Interviewer: How does a binder grip a surface where acidic side chains, which are costly to take out of water, lie beside greasy patches that favor burial? That is the problem at this site on an HPr-rel-A system PqqD family protein from Sphingomonadaceae.

The target sequence is: MTTPTYSTDFPQSCRTHPIDGMTLVFHRPSGTTHFLDSPVPEMLALLADRPMDAARLTAALCARLALREDEEARAVVEARLAELVGVGLVQAR

The starting nanobody is: QLQLVESGGGLVQAGGSMRLSCAASRNFRRDGVGWHRQAPGKQRELVAKIFFSRTDYADSVKGRFTISRDNTKNTVYLQMNSLKVEDTAVYYCAATPASTLIYYWGQGTQVTVSS

Predicted structure:
């Protein structure tokens, strides 16, 4: 069983606006609006640069945010990926 | 499904200190949690936020305010020192759980700094 590879067409698929320390995102294909906060914008930026699996994304995110790479960080990345796939901002292959 | 309740606000003299608390209805060790404030006639603004060991502060409060989290009590704190009249506002706790892209907000607590 292979580990899924995640990808996104963010930001091309979206309109974004910073507000109150968050990122307001309008997702054009679905017509939905989201308020995103760390670590979601950072995850999307990393996936926009290159597709990667959850392990590689966790490592990249922790490096970018100066966090310890551990089980808790991995759990957050996996939970966020599942939600982002569910709303269509991220694709899993 | 996340409930947030702020406490600790009140009246304080300029130069004084105050600690706000935000109690969550469940553990939030994996959530991003922040404090926001809204002064009369102004837009709500981010004050401080915490995600794991990472903290971020608005420039206007750096060096005076400290955000911290106690995961055993499901509580986030905002320690406010060297308070100024300009810090007068309603302070709101907000969180974005990993399982949803929705922000959950507390009811707010009033902080009034008198000269």
């Amino acid at each position: 069983m292979t580990t899924p590879t995640y990808s996104t067409d963010f930001p091309q698929s979206c309109r974004t606006h910073p507000i109150d320390g968050m990122t307001l995102v309008f997702h054009r294909p679905s017509g939905t609006t989201h308020f995103l906060d760390s670590p979601v914008p950072e995850m999307l930026a990393l996936l926009a640069d290159r597709p990667m699996d959850a392990a590689r994304l966790t490592a990249a995110l922790c490096a970018r945010l100066a966090l310890r790479e551990d089980e808790e960080a991995r759990a957050v990345v996996e939970a966020r990926l599942a939600e982002l796939v569910g709303v269509g901002l991220v694709q899993a292959r | 499904q996340l409930q947030l309740v702020e406490s600790g606000g009140g009246l304080v003299q300029a130069g004084g200190s105050m600690r706000l608390s935000c109690a969550a209805s469940r553990n939030f060790r994996r959530d991003g949690v922040g404090w926001h404030r809204q002064a009369p006639g102004k837009q709500r603004e981010l004050v401080a936020k915490i995600f794991f060991s990472r903290t971020d502060y608005a420039d206007s409060v750096k060096g005076r305010f400290t955000i911290s989290r106690d995961n055993t009590k499901n509580t986030v704190y905002l320690q406010m020192n060297s308070l100024k009249v300009e810090d007068t506002a309603v302070y709101y706790c907000a969180a974005t759980p990993a399982s949803t892209l929705i922000y959950y907000w507390g009811q707010g607590t009033q902080v009034t700094v008198s000269s």

Designer: Every structure and binding change here is a computer prediction, with nothing measured. Residues are numbered sequentially along each chain, without an antibody scheme. Each round compares one swap in the binder with the incumbent, the best design so far.

Interviewer: The binder's Leu101, in CDR3, rests against target Leu36, Glu83, Leu84 and Val87. Is glycine in place of Leu101 predicted to be deleterious to binding?

Designer: Yes, severely. No reliable bound arrangement emerges. Glycine probably leaves that largely hydrophobic patch uncovered, and may loosen the loop too.

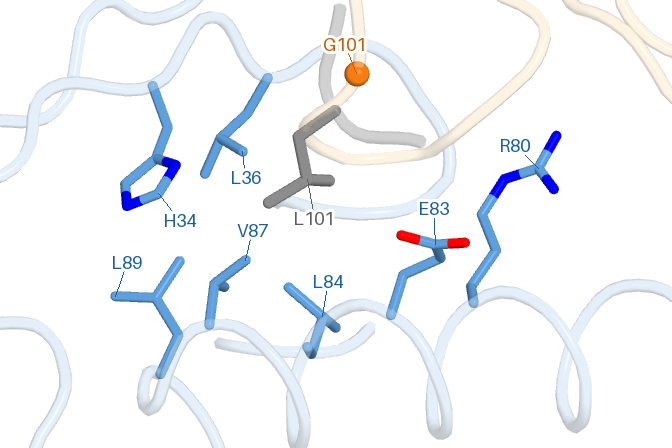
Glycine in place of Leu101 near target Leu36, Glu83, Leu84 and Val87, with the old side chain gray, the new residue orange and the target blue. Throughout, dashed lines are the polar contacts of just the one model drawn; the description keeps to bonds found in a majority of the models.

Interviewer: In CDR1, Arg29 forms a salt bridge with target Glu72. What's the verdict on serine in its place?

Designer: Unfavorable, with much weaker predicted binding. The binder's placement becomes uncertain, perhaps because this acidic spot needs a positive charge nearby.

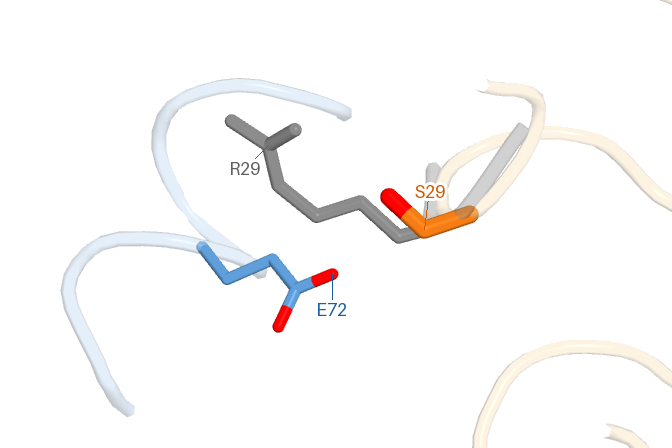
Serine in place of Arg29, beside target Glu72.

Interviewer: Gly32, also in CDR1, has no consistent contact with the target. Would asparagine in its place likely compromise the hold?

Designer: Unlikely; the hold is predicted to tighten, and this becomes the incumbent. Asn32 lies against target Asp37 and hydrogen-bonds to the backbone of target Ser38, while the binder's Lys49 gains packing against Asp37. The amide seems to fill an unused polar space.

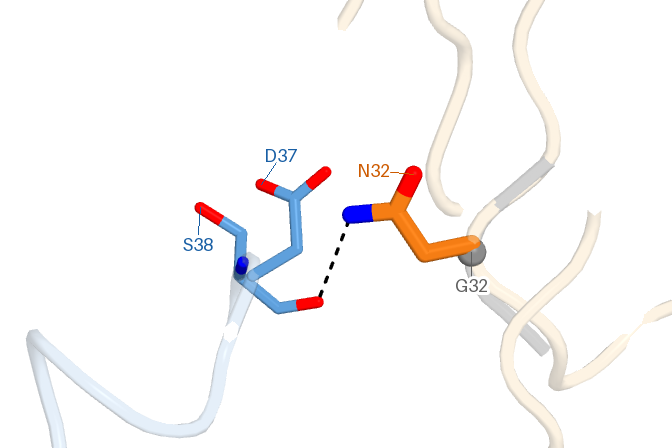
Asparagine in place of Gly32, with target Asp37 and Ser38.

Interviewer: With Asn32 kept, Leu101 touches target His34 as well as its earlier partners. Is predicted binding lower or higher with asparagine in place of Leu101?

Designer: Far lower. Asn101 only grazes target His34 and Phe35, and the binder's Thr96 loses its hydrogen bond to target Arg80. Asparagine is roughly leucine's size, so polarity is the likely trouble.

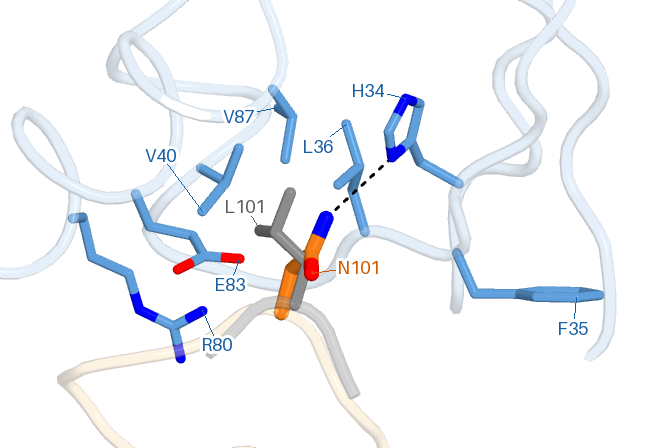
Asparagine in place of Leu101, with target His34, Phe35 and Leu36.

Interviewer: Evaluate tyrosine in place of Leu101, on that same patch, against the incumbent.

Designer: It probably underperforms by a wide margin. Tyr101 reaches only target Val87, and the binder's Asn32 and Lys49 lose their packing against target Asp37. The ring may be too bulky to sit where leucine does.

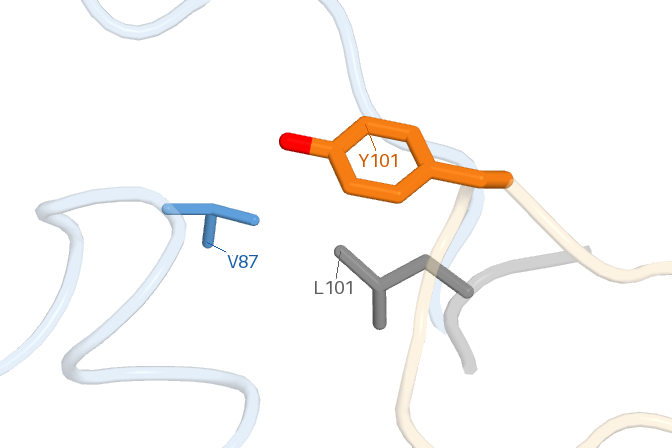
Tyrosine in place of Leu101, with target Val87.

Interviewer: Arg30, in CDR1, makes a salt bridge to target Glu72 and leans on target Val76. Is tyrosine in its place deleterious?

Designer: Yes, predicted binding falls steeply. There is no dependable complex to inspect, but a neutral ring cannot replace the charge pairing, which may explain the loss.

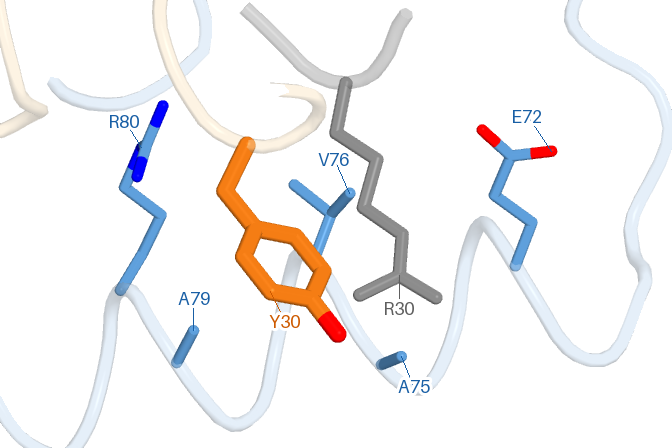
Tyrosine in place of Arg30, near target Glu72 and Val76.

Interviewer: Ala98, in CDR3, also touches target Val76. What's the verdict on aspartate in its place?

Designer: Neutral. Modelled binding is about the same, so alanine stays. Asp98 keeps that contact and adds target Ala79, but finds no salt bridge, so its charge apparently earns little.

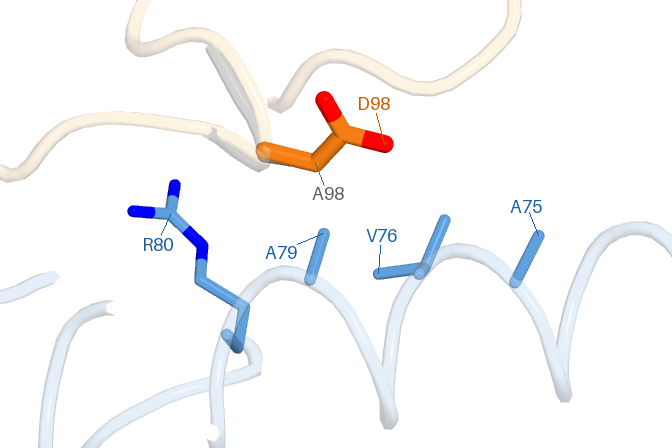
Aspartate in place of Ala98, with target Val76 and Ala79.

Interviewer: Phe52, in CDR2, nestles among target Leu67, Glu72, Ala73 and Val76. Would isoleucine in its place likely compromise the hold?

Designer: Yes, the predicted loss is large. Ile52 retains only Leu67, and several framework contacts with target Asp20 disappear, despite gains elsewhere. A shorter, branched side chain probably cannot span the surface that the flat ring covers.

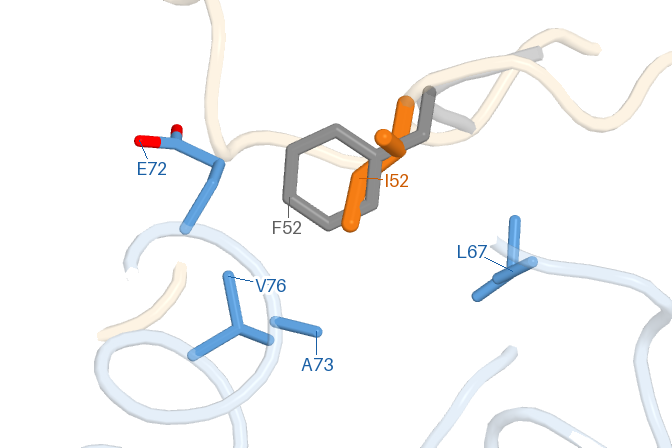
Isoleucine in place of Phe52, with target Leu67, Glu72, Ala73 and Val76.

Interviewer: Thr100, in CDR3, hydrogen-bonds through its backbone to target Arg80. Is computed binding lower or higher with tyrosine in its place?

Designer: Lower. Tyr100 meets target His34, Leu36, Glu83 and Leu84, and its backbone bonds to Glu83, but framework contacts with target Asp20 are lost. The ring may compete for the patch that Leu101 occupies and shift the binder. A residue can gain contacts while the whole interface suffers.

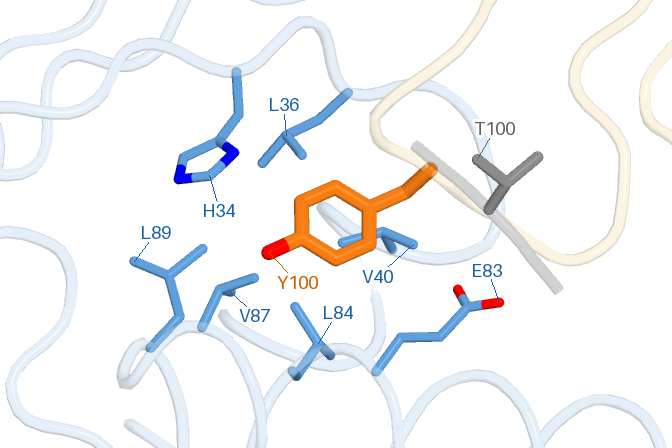
Tyrosine in place of Thr100, with target His34, Leu36, Glu83 and Leu84.

Interviewer: How does serine in place of Phe52, the ring spanning target Leu67 and Val76, compare with the incumbent?

Designer: It probably does far worse. The prediction settles on no trustworthy position for the binder. A small polar side chain presumably gives up most of the ring's hydrophobic burial.

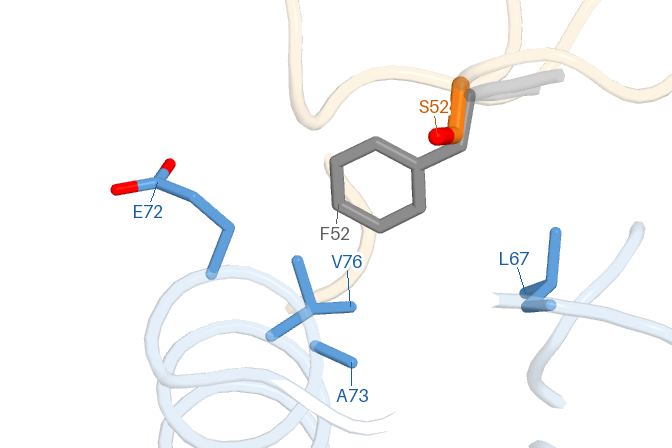
Serine in place of Phe52, near target Leu67, Ala73 and Val76.

Interviewer: Back at Thr100, with its backbone bond to target Arg80, is serine in its place deleterious?

Designer: No, it is predicted to be neutral, and threonine stays. The bond survives, as one might expect of a main-chain contact. The binder's Ala98 gains a backbone bond to Arg80, while Leu101 loses touch with target Leu36. Threonine's methyl group looks dispensable.

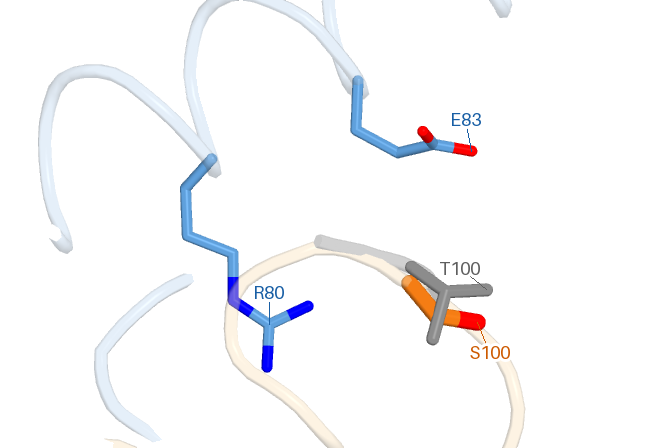
Serine in place of Thr100, with target Arg80 and Glu83.

Interviewer: Phe51, in CDR2, sits among target Pro39, Leu65, Leu67 and Val76. What's the verdict on tyrosine in its place?

Designer: Strongly unfavorable for predicted binding. Tyr51 leaves those partners for target Ser38, and neighboring contacts rearrange. The added hydroxyl probably fits poorly in such nonpolar surroundings.

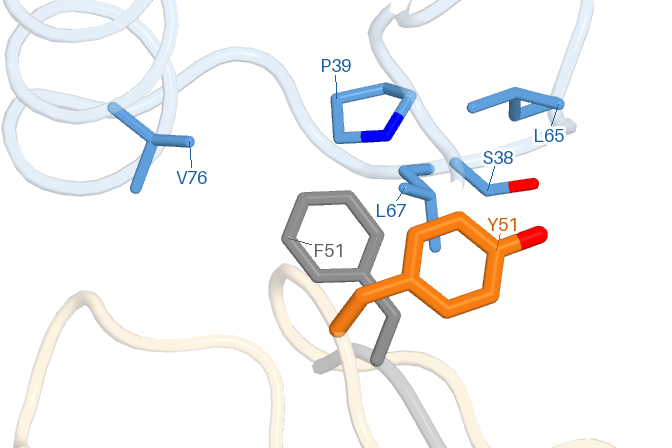
Tyrosine in place of Phe51, with target Ser38, Pro39, Leu65, Leu67 and Val76.

Interviewer: Arg54, also in CDR2, lies against target Leu65. Would tyrosine in its place likely compromise the hold?

Designer: Unlikely; a tighter hold is expected, and Tyr54 joins Asn32 in the incumbent. It touches the same leucine. The binder's Asn32 and Lys49 gain contacts with target Ser38, though Lys49 loses its bond to the backbone of target Gly21. A ring may suit leucine better than a charged group does, but the contacts alone don't settle it.

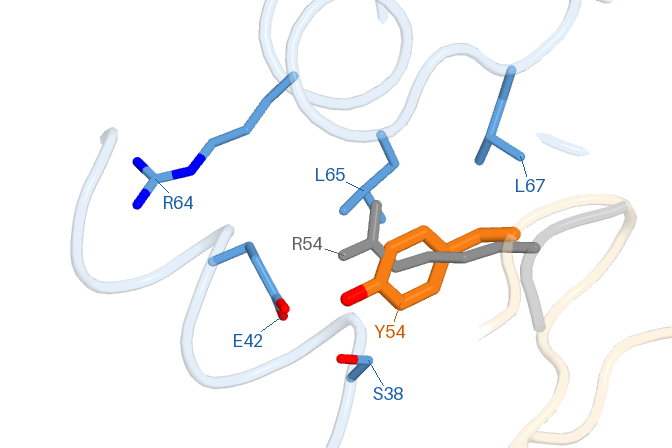
Tyrosine in place of Arg54, with target Leu65 and Ser38.

Interviewer: In this incumbent, Phe52 still covers target Leu67, Glu72, Ala73 and Val76. Is modelled binding lower or higher with tyrosine in its place?

Designer: Much lower. Tyr52 hydrogen-bonds to Glu72 and keeps Val76, but loses Leu67 and Ala73. The new bond apparently cannot repay the lost nonpolar packing.

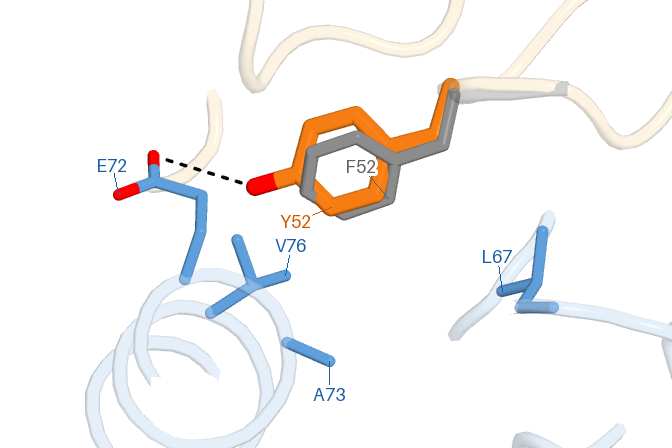
Tyrosine in place of Phe52, with target Leu67, Glu72, Ala73 and Val76.

Interviewer: Evaluate glycine in place of Thr100, whose backbone still bonds to target Arg80.

Designer: It probably matches the incumbent, which stays. Gly100 keeps that bond and adds one to target Glu83. This position seems to work through its backbone, so small residues suffice.

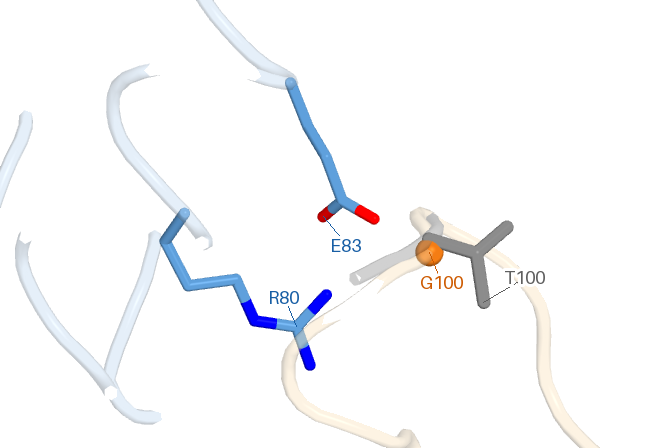
Glycine in place of Thr100, with target Arg80 and Glu83.

Interviewer: Tyr103, in CDR3, contacts target Met22 and Phe35 and hydrogen-bonds to target Asp37. Is methionine in its place deleterious?

Designer: No, the prediction is neutral, and tyrosine is retained. Met103 touches only Met22, which suggests that neither the ring nor its hydrogen bond is essential.

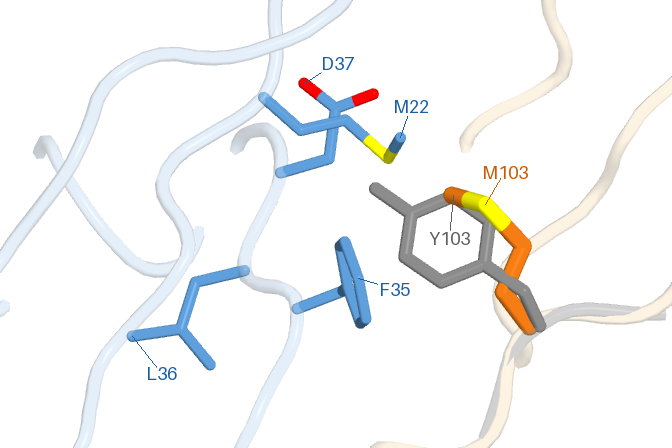
Methionine in place of Tyr103, with target Met22, Phe35 and Asp37.

Interviewer: What's the verdict on lysine in place of Arg29, the salt-bridge partner of target Glu72?

Designer: Neutral. Computed binding is essentially unchanged, so arginine remains. Lys29 only brushes Glu72. Given how serine fares, a long, positive side chain may matter more than a precise salt bridge.

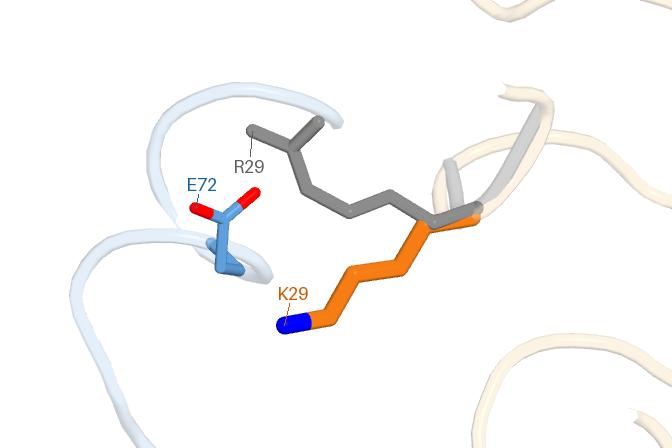
Lysine in place of Arg29, beside target Glu72.

Interviewer: Lys49, in CDR2, forms a salt bridge with target Asp37 and a hydrogen bond with target Ser38. Would arginine in its place likely compromise the hold?

Designer: Unlikely; the predicted hold stays about the same, and lysine is kept. Arg49 preserves the bridge and trades Ser38 for the backbone of target Gly21. Either positive group seems adequate.

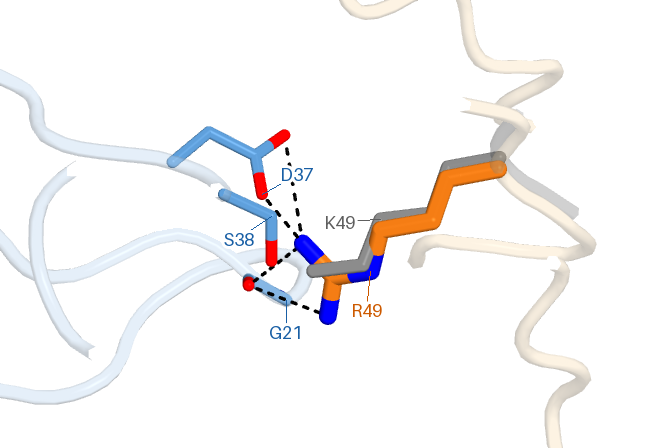
Arginine in place of Lys49, with target Gly21, Asp37 and Ser38.

Interviewer: Leu101 now rests on target His34, Leu36, Glu83 and Val87. Is predicted binding lower or higher with valine in its place?

Designer: Far lower. Val101 merely skims target Phe35, and framework contacts with target Asp20 fall away. Valine is hydrophobic too, but probably too short to reach into the patch.

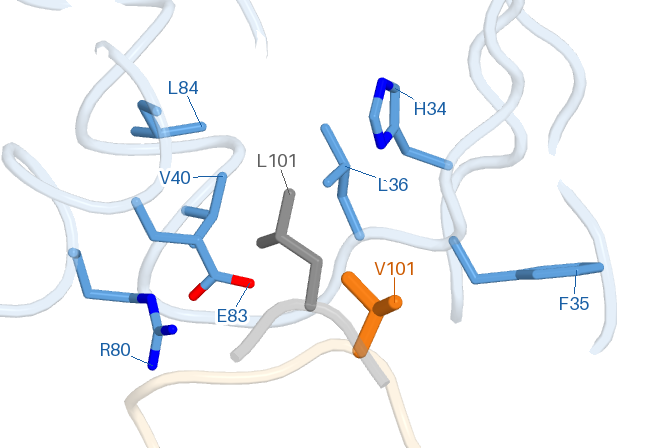
Valine in place of Leu101, with target His34, Phe35, Leu36 and Glu83.

Interviewer: Which design comes out best overall?

Designer: The one with asparagine in place of Gly32 and tyrosine in place of Arg54. It is predicted to bind far better than the start, and its interface is modelled with confidence.

Its sequence is: QLQLVESGGGLVQAGGSMRLSCAASRNFRRDNVGWHRQAPGKQRELVAKIFFSYTDYADSVKGRFTISRDNTKNTVYLQMNSLKVEDTAVYYCAATPASTLIYYWGQGTQVTVSS

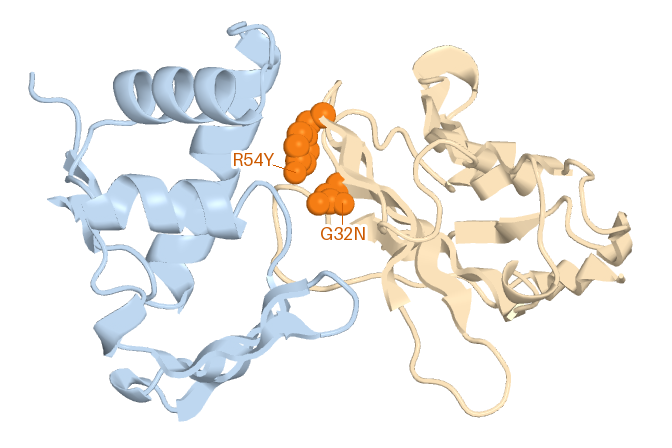
The whole final complex, with the target pale blue, the binder pale orange, and the binder's Asn32 and Tyr54 side chains as orange spheres.

Interviewer: So what does this target want from a binder?

Designer: The predictions favor closely fitted hydrophobic side chains at three binder positions: phenylalanine at 51 and 52, over the target surface around Leu67 and Val76, and leucine at 101, against target Leu36 and Val87. Every replacement tried there does much worse, even chemically similar ones.

Around them, the predictions favor positive charge facing the target's acids: arginine or lysine at 29 and arginine at 30 near Glu72, and either residue at 49 near Asp37. They prefer asparagine at 32, bonding to the target's Asp37 and Ser38 loop, and tyrosine at 54, against target Leu65. The binder's framework residues His36, Arg44, Glu45 and Leu46 engage target Asp20, though no swap tests them directly.

Binder positions 98, 100 and 103 appear more forgiving, provided 100 stays small. The changes to avoid are removing the positive charge at 29 or 30, shrinking Phe52, adding a hydroxyl to either phenylalanine, and altering the size or polarity of Leu101.